# Tuning an antibody Fv against a Desulfovibrio antibiotic biosynthesis monooxygenase

The starting design was an antibody Fv set against a largely helical face of a Desulfovibrio antibiotic biosynthesis monooxygenase.

Target: MTSHVRVTAVLIALPGKSDAVKAAIETVVPHTRKEEGCIQYDPHRCTTDSNKFLFFEEWVSQDHLDAHLHQPHLLAFREKVSGLLAHAPEVLVWKPL

Starting design: VH: QVQLVQSGAEVKKPGASVKVSCKASGYTFTDYVISWVRQAPGQGLEWMGVIDDEGITAYAQKLQGRVTMTTDTSTSTAYMELRSLRSDDTAVYYCARWLDKAEKVWGQGTTVTVSS VL: DIQMTQSPSSLSASVGDRVTITCRASEDVVIFLSWYQQKPGKAPKLLIYAADYLQTGVPSRFSGSGSGTDFTLTISSLQPEDFATYYCQQLFYMPTFGQGTKLEIK

Predicted complex (target, then binder):
């Protein structure tokens, strides 16, 4: 029963684009939270660098995460946001200790 | 059925501007992202940028400062304006959007020729 | 910037052949890779999104595979209407297309 998949994603906005990134995140979050198997999908803005954003994610299984990665709302979000970023997103999958 | 219909071909001189329109029909023009892609003669596809229904834009870095994308929701039309045209901006310009259920629809393309 | 390199750049094949086209990303793009078909004078048409999901209405002879940096488009039994140029595109960071693969009749 400890097969939940935990993910962090870090997005760094281009100078002057952080509010646009925030708005795009606010649009995708409600759609993602309705997906089957979504336990946690929480965006954050860094307190010392307003261009930096972090998602904490938890999914019931790898199959649920894989399904999330195929959703139209995520594909549209990625096409929009990928042009607003200073770097490629850092996406990591985690195991609890 | 969703269609994207683009404005007609344009011939421009270097230094001029061009504004291409992309009108959506057959669907509610909300919660969308319109992308723009161009293709120079005999070349591959090049992503130019995107605009959403709230007017948020992102542009390819090489075009930053020369391109402006806008929308008019009352007419369901997206616009792409490229300024300070050069001969290497000669291309077919396409608009495209994602629909629900991961369908992507493209406009027919607009040929822009920049010649001195 | 993430560079997308397709192989081969061109390919000759006969109706009924199995064809494979590869796409390599210079950085990990996870599964955010699409395949497009383009015929002369026409807009591109989406075939495959998220590496291996067929767009609605695309024939089942088309399939995609891969993740990370290495991706493959396969046409299991080539049909006359499949002669076209094929492009991959990543949507992970600053969307970029591959250079294209021209598929010609032998």
């Amino acid at each position: 029963m400890t097969s939940h998949v935990r993910v962090t994603a870090v997005l760094i906005a281009l100078p002057g684009k952080s509010d646009a990134v925030k708005a795009a995140i606010e649009t995708v979050v409600p759609h993602t939270r309705k997906e089957e198997g979504c336990i946690q999908y929480d965006p954050h803005r860094c307190t010392t660098d307003s261009n930096k954003f972090l998602f904490f994610e938890e999914w019931v299984s790898q199959d649920h995460l894989d399904a999330h990665l195929h959703q139209p709302h995520l594909l549209a979000f990625r096409e929009k946001v990928s042009g607003l970023l200073a770097h490629a997103p850092e996406v990591l999958v985690w195991k609890p200790l | 059925q969703v269609q994207l219909v683009q404005s007609g071909a344009e011939v421009k001189k270097p230094g001029a501007s061009v504004k291409v329109s992309c009108k959506a029909s057959g669907y509610t023009f909300t919660d969308y992202v319109i992308s723009w892609v161009r293709q120079a003669p005999g070349q591959g596809l090049e992503w130019m940028g995107v605009i959403d229904d709230e007017g948020i834009t992102a542009y390819a870095q090489k075009l930053q400062g020369r391109v402006t994308m806008t929308t008019d929701t009352s007419t369901s039309t997206a616009y792409m304006e490229l300024r300070s045209l050069r001969s290497d901006d000669t291309a077919v310009y396409y608009c495209a959007r994602w629909l629900d259920k991961a369908e992507k629809v493209w406009g027919q393309g607009t040929t822009v020729t920049v010649s001195s | 910037d993430i560079q997308m390199t397709q192989s081969p750049s061109s390919l000759s094949a006969s109706v009924g052949d199995r064809v494979t086209i590869t796409c390599r990303a210079s950085e990990d793009v996870v599964i955010f890779l699409s395949w497009y078909q383009q015929k002369p004078g026409k807009a591109p048409k989406l075939l495959i999104y998220a590496a291996d999901y067929l767009q609605t209405g695309v024939p089942s002879r088309f399939s995609g595979s891969g993740s990370g940096t290495d991706f493959t488009l396969t046409i299991s039994s080539l049909q006359p209407e499949d002669f076209a140029t094929y492009y991959c595109q990543q949507l992970f960071y600053m969307p970029t297309f591959g250079q294209g693969t021209k598929l010609e009749i032998k």

Numbering is sequential along each chain; antibody residues are marked heavy or light, and all others are the target's. The heavy chain gathered around Glu79 and Lys80, while the light chain reached from Leu69 and His70, past Arg78, to the Leu85–Pro89 loop.

All structures and outcomes here were computed, with no assay behind them. Each round was compared with the incumbent, the best design so far.

## Round 1

Heavy Tyr59 to Pro came with light Val30 to Ile and light Leu91 to Asp. The tyrosine had grazed Gly83, the valine had no steady contact, and the leucine lay against Glu79.

The trio was predicted to strengthen binding and became the incumbent. Light Ile30 reached Val91, light Asp91 made a backbone hydrogen bond to Arg78, and heavy Pro59 still grazed Gly83. Extra hydrophobic reach and an acid near arginine may both have helped.

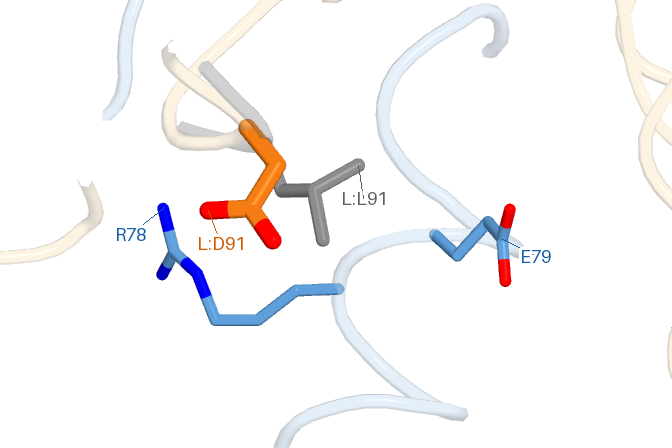
Light Leu91 to Asp near Arg78 and Glu79, with the old side chain gray, the new one orange and target residues blue. The close-ups each come from a single predicted structure, whose polar contacts are dashed; the text goes by what most predictions agree on, which may be fewer bonds.

## Round 2

The mutations were heavy Val50 to Ile, heavy Leu99 to Arg and light Tyr53 to His. The valine had touched Glu79 and Lys80, the leucine nothing consistently, and the tyrosine had packed and hydrogen-bonded with His70.

Predicted binding weakened sharply. Heavy Ile50 kept only Lys80, heavy Arg99 found no partner, and light His53 preserved both interactions. Such modest changes hardly explained the drop.

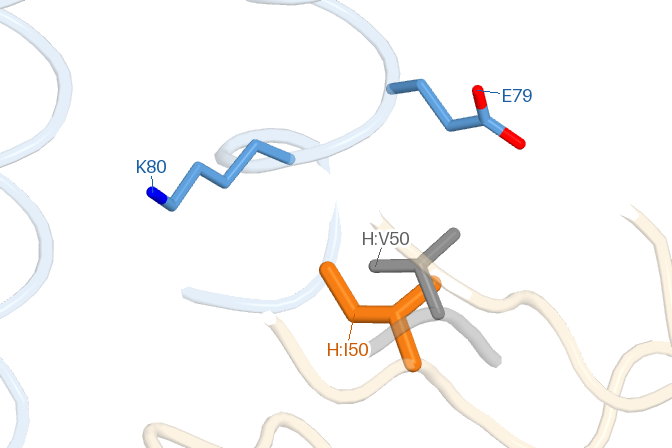
Heavy Val50 to Ile beside Glu79 and Lys80.

## Round 3

Light Phe32 to Tyr, light Tyr49 to Lys and light Tyr93 to Ser altered three aromatics. The first had contacted Leu69 and Arg78, the second His70 and Leu75, and the third Leu85 through Ala88, with hydrogen bonds to that loop's backbone.

Binding was predicted to weaken greatly, and the Fv docked differently. Light Tyr32 retained Leu69, light Lys49 paired with Asp63, and light Ser93 merely brushed Leu75 and Arg78. Losing the loop anchor was one plausible cause.

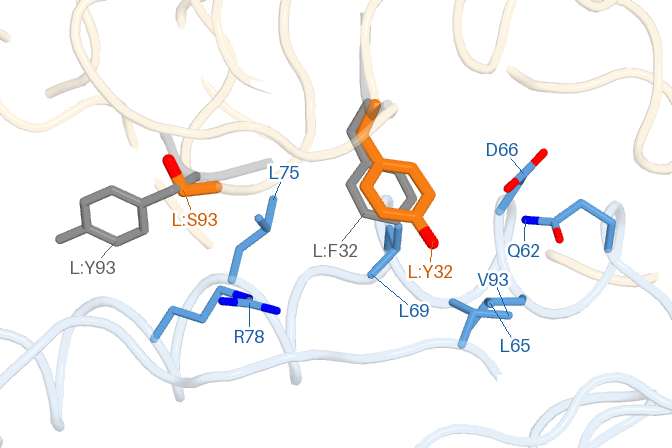
Light Tyr93 to Ser and Phe32 to Tyr, with the old binder laid onto the new pose near Leu69, Leu75 and Arg78.

## Round 4

Heavy Ser35 to His and heavy Asp52 to Gln replaced a hydrogen-bond partner of Glu79 and a salt-bridge partner of Lys80, respectively.

The pair was predicted to weaken binding severely, leaving no reliable placement. Glutamine lacks the charge that complemented Lys80, and histidine may have crowded the site.

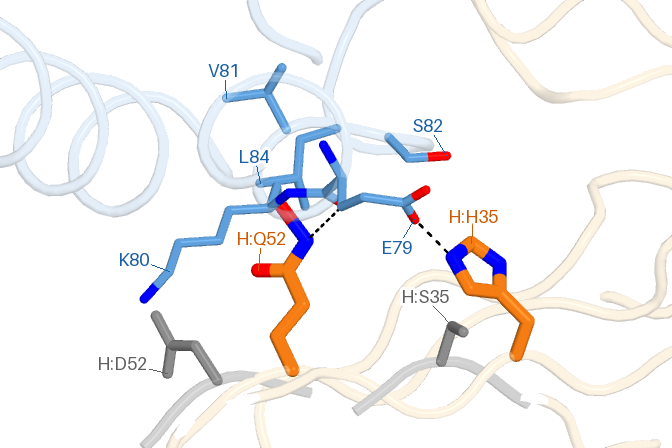
Heavy Asp52 to Gln and Ser35 to His around Glu79 and Lys80.

## Round 5

Heavy Leu99 to Pro and heavy Asp100 to Asn joined light Phe92 to Leu. The leucine had no regular partner, the aspartate skimmed Pro72, and the phenylalanine rested on Arg78, Ala88 and Pro89, with a backbone hydrogen bond to Arg78.

Weaker binding was predicted, in a shifted pose. Light Leu92 only brushed Arg78, neither new heavy residue made steady contact, and heavy Trp98 lost its hydrogen bond to Glu79. Reduced packing or a proline-distorted CDR-H3 could have been responsible.

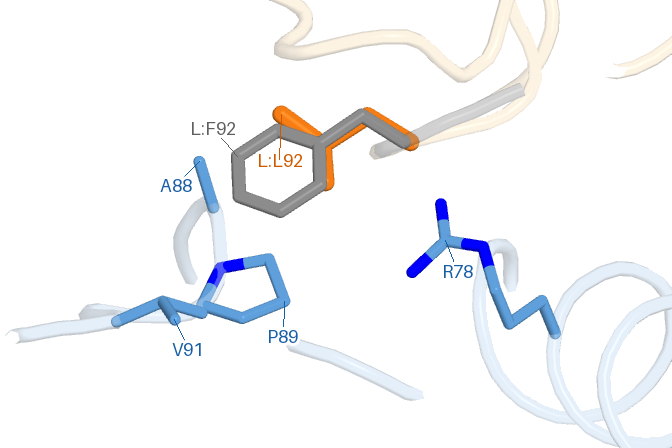
Light Phe92 to Leu near Arg78, Ala88, Pro89 and Val91.

## Round 6

This round combined heavy Pro59 to Val, light Tyr53 to Leu and light Pro95 to Ile. The old residues had, respectively, grazed Gly83, bonded and packed with His70, and leaned on Ser82.

The combination was predicted to weaken binding and gave a different pose. Light Leu53 met Gln62, light Ile95 skimmed His70 and Leu75, and heavy Val59 had no steady contact. Removing two prolines may have loosened the loops.

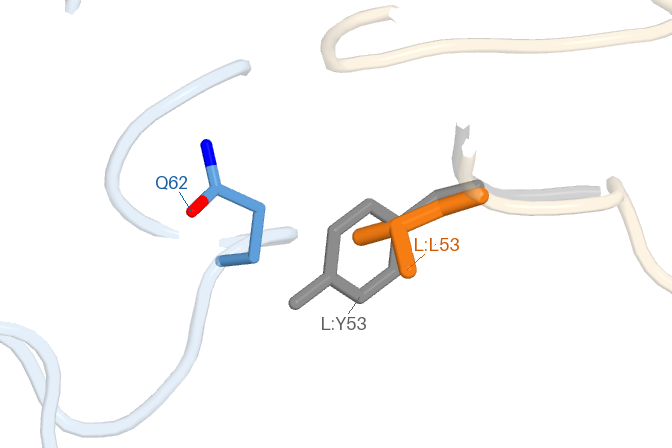
Light Tyr53 to Leu near Gln62, with the old binder laid onto the new pose.

## Round 7

Heavy Ala58 to Gly accompanied light Tyr53 to Thr. The alanine had sat against Gly83 and Leu84, and the tyrosine against His70, with a hydrogen bond.

Predicted binding strengthened, making this the incumbent. Light Thr53 kept both His70 interactions, while heavy Gly58 only grazed its neighbors. Heavy Trp47 gained Ser82, though light Met94 lost its contacts with Ser82 and Gly83. Less bulk perhaps let the Fv settle differently.

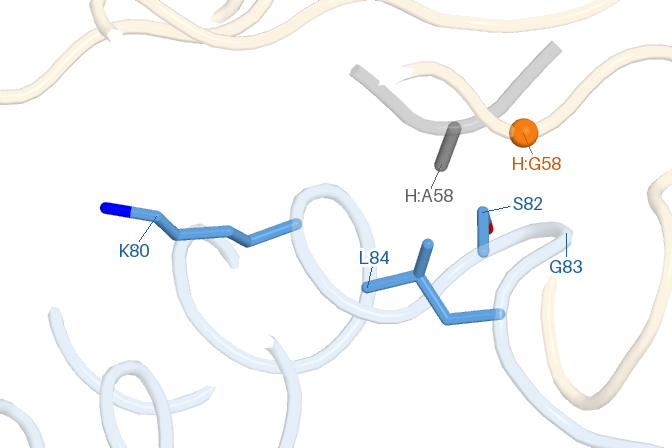
Heavy Ala58 to Gly near Ser82, Gly83 and Leu84.

## Round 8

Light Ile31 to Pro was paired with light Tyr93 to Arg. The isoleucine had touched Leu69; the tyrosine had lain along the Leu85–Pro89 loop, hydrogen-bonding to its backbone.

A large weakening was predicted, with no dependable pose. As in round 3, losing the tyrosine probably mattered, although proline could also have distorted CDR-L1.

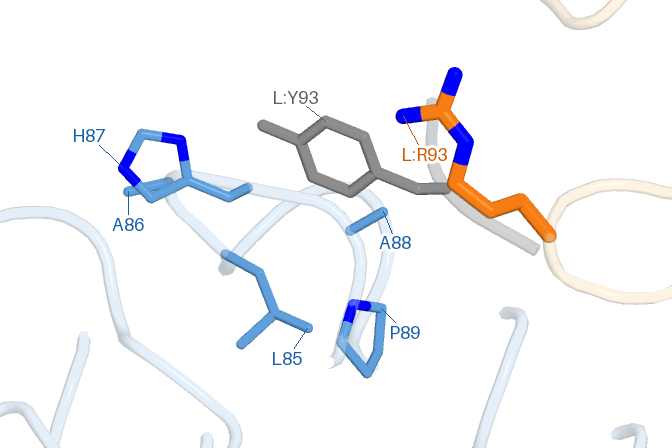
Light Tyr93 to Arg beside the Leu85–Pro89 loop.

## Round 9

Light Ala50 to Thr enlarged a residue lying against His70.

This mutation alone was predicted to strengthen binding and was carried forward. Threonine still packed there, perhaps more snugly, but the contacts offered no clear explanation: light Thr53 stopped packing against His70, and heavy Ser35 lost its Glu79 hydrogen bond.

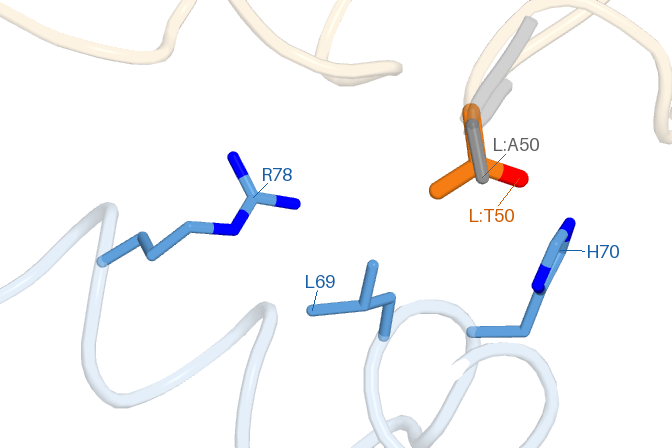
Light Ala50 to Thr near Leu69, His70 and Arg78.

## Round 10

Heavy Gly58 to Ala and light Asp91 to Leu restored two starting residues. The glycine had skimmed Gly83 and Leu84, and the aspartate by now held Arg78 through both a salt bridge and a backbone hydrogen bond.

Binding was predicted to weaken substantially. Heavy Ala58 packed against Gly83 and Leu84 and light Leu91 against Glu79, while heavy Asp53 lost a salt bridge to Lys80. Broken charge pairs were a likely cost, though neither reversion was tested alone.

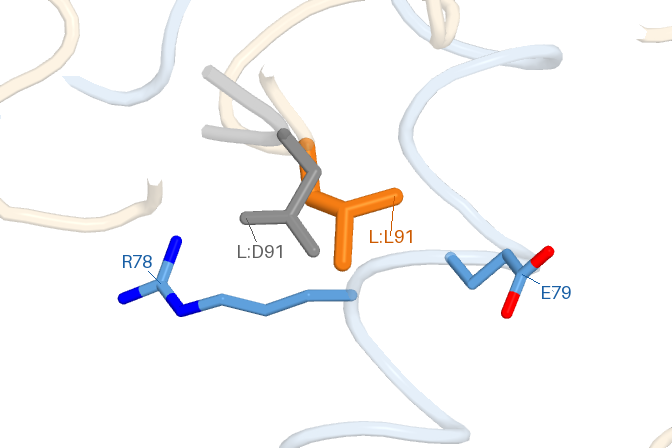
Light Asp91 to Leu beside Arg78 and Glu79.

## Round 11

Light Tyr49 to Ile changed a framework residue that by then only brushed Leu75.

Predicted binding was essentially unchanged, so the incumbent stayed. Isoleucine made no steady contact, suggesting the ring had been contributing little.

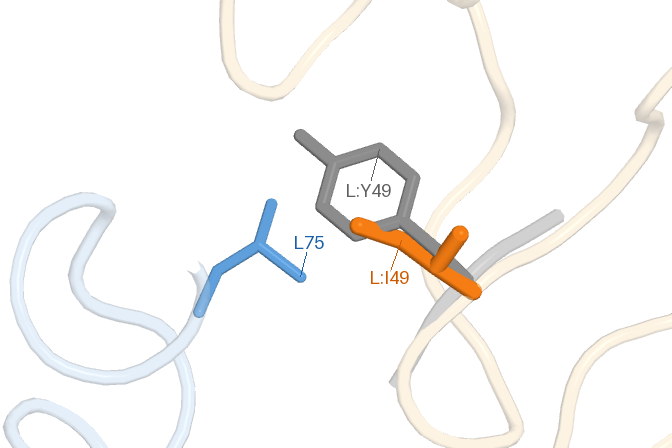
Light Tyr49 to Ile near Leu75.

## Round 12

Heavy Gly58 to Asn came with light Phe92 to Trp. The glycine had grazed Gly83 and Leu84, and the phenylalanine had covered Ala88, Pro89 and Val91.

The prediction was for much weaker binding. Heavy Asn58 packed against both neighbors and light Trp92 added Arg78, but heavy Trp47 lost Ser82, heavy Ile56 lost Leu84, and light Ile30 lost Val91. The added bulk may have displaced surrounding residues.

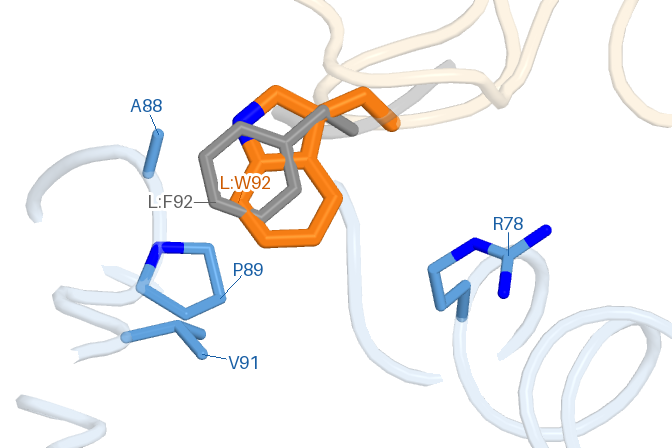
Light Phe92 to Trp among Arg78, Ala88, Pro89 and Val91.

## Round 13

The mutations were heavy Gly58 to Ala, light Thr53 to Tyr and light Asp91 to Phe. The glycine had skimmed Gly83 and Leu84, the threonine had brushed His70, and the aspartate had paired with Arg78.

Together they were predicted to weaken binding markedly. Heavy Ala58 and light Tyr53 regained their packing, and light Phe91 met Leu75. As in round 10, greasy contacts apparently could not replace salt bridges to Arg78 and Lys80.

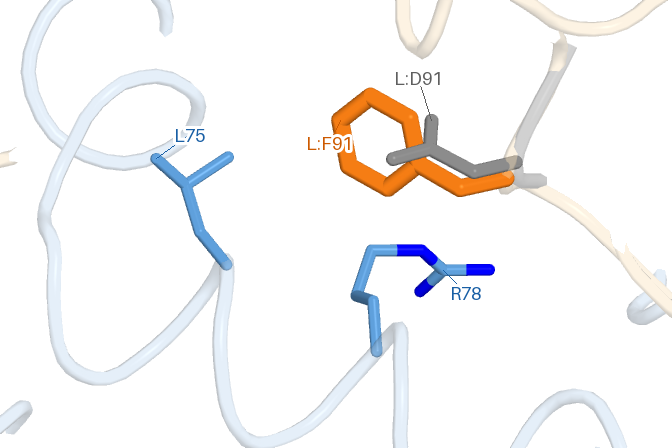
Light Asp91 to Phe near Leu75 and Arg78.

## Round 14

Heavy Thr57 to Lys was tried with light Ile30 to Leu. The threonine had made a backbone hydrogen bond to Lys17, and the isoleucine had touched Val91.

Predicted binding fell steeply. Light Leu30 kept Val91, but heavy Lys57 only brushed Lys17 and Leu84, and heavy Asp53 lost its Lys80 salt bridge. Repulsion between lysines was a plausible contributor.

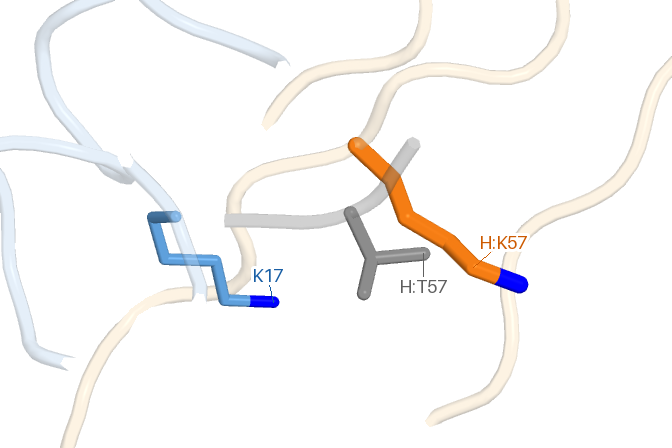
Heavy Thr57 to Lys beside Lys17.

## Round 15

Heavy Val33 to Glu and heavy Asp100 to Lys replaced a residue packed against Glu79 and Lys80 and one skimming Pro72.

Binding was predicted to be far weaker, and no convincing pose emerged. Burying an acid beside Glu79 may have been costly, though the charge reversal could have contributed too.

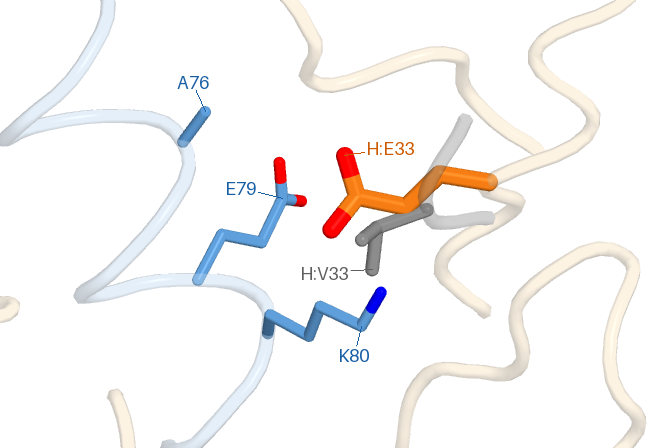
Heavy Val33 to Glu near Ala76, Glu79 and Lys80, with the variant laid onto the earlier pose.

## Round 16

Light Phe32 to Leu removed a ring spanning Leu69, Leu74 and Arg78.

By itself, this was predicted to weaken binding greatly. Leucine kept only Arg78, light Asp91 lost both its bonds to that arginine, and heavy Asp53 lost its Lys80 salt bridge. The ring probably filled the hydrophobic patch while helping position Arg78.

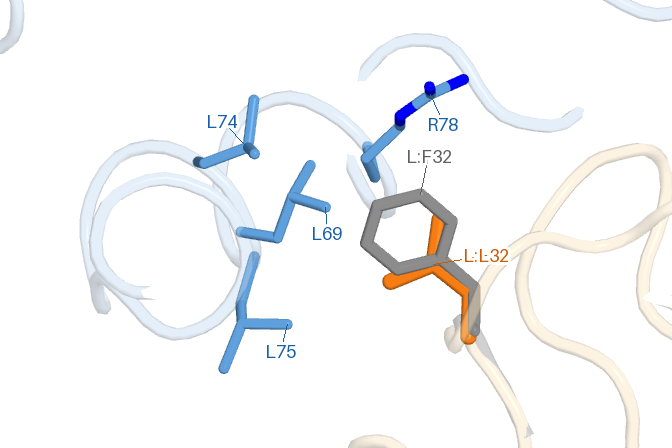
Light Phe32 to Leu among Leu69, Leu74, Leu75 and Arg78.

## What the predictions favor

The round 9 design finished best, with a confidently modelled interface and much stronger predicted binding than the start. It carried heavy Gly58 and Pro59, plus light Ile30, Thr50, Thr53 and Asp91.

Final design: VH: QVQLVQSGAEVKKPGASVKVSCKASGYTFTDYVISWVRQAPGQGLEWMGVIDDEGITGPAQKLQGRVTMTTDTSTSTAYMELRSLRSDDTAVYYCARWLDKAEKVWGQGTTVTVSS VL: DIQMTQSPSSLSASVGDRVTITCRASEDVIIFLSWYQQKPGKAPKLLIYTADTLQTGVPSRFSGSGSGTDFTLTISSLQPEDFATYYCQQDFYMPTFGQGTKLEIK

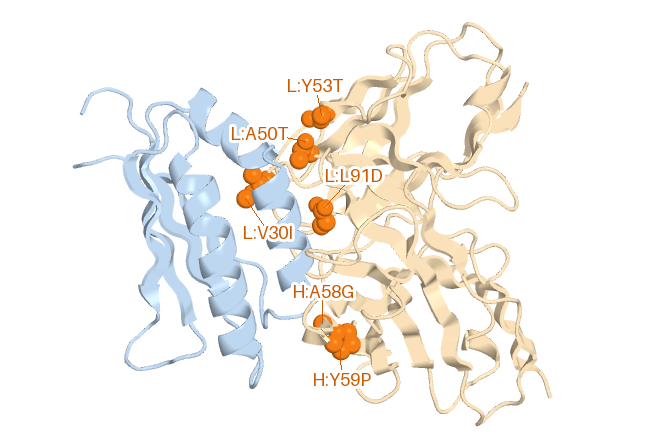
The final complex, with the target pale blue, the binder pale orange and side chains differing from the start as orange spheres.

The predictions favored acids facing the target's basic residues: light Asp91 at Arg78, and heavy Asp52 and Asp53 at Lys80. Around these, they favored aromatic packing: light Phe32 on Leu69 and Leu74, light Phe92 on Ala88, Pro89 and Val91, light Tyr93 along the Leu85–Pro89 loop, and heavy Trp98 on Leu75 and Glu79. Threonine suited light position 50 beside His70, and glycine appeared to suit heavy position 58.

They disfavored shrinking light Phe32 and, less certainly because those mutations came in groups, replacing light Phe92 or Tyr93, removing the paired acids, enlarging heavy Gly58, or placing like charges beside Lys17 or Glu79.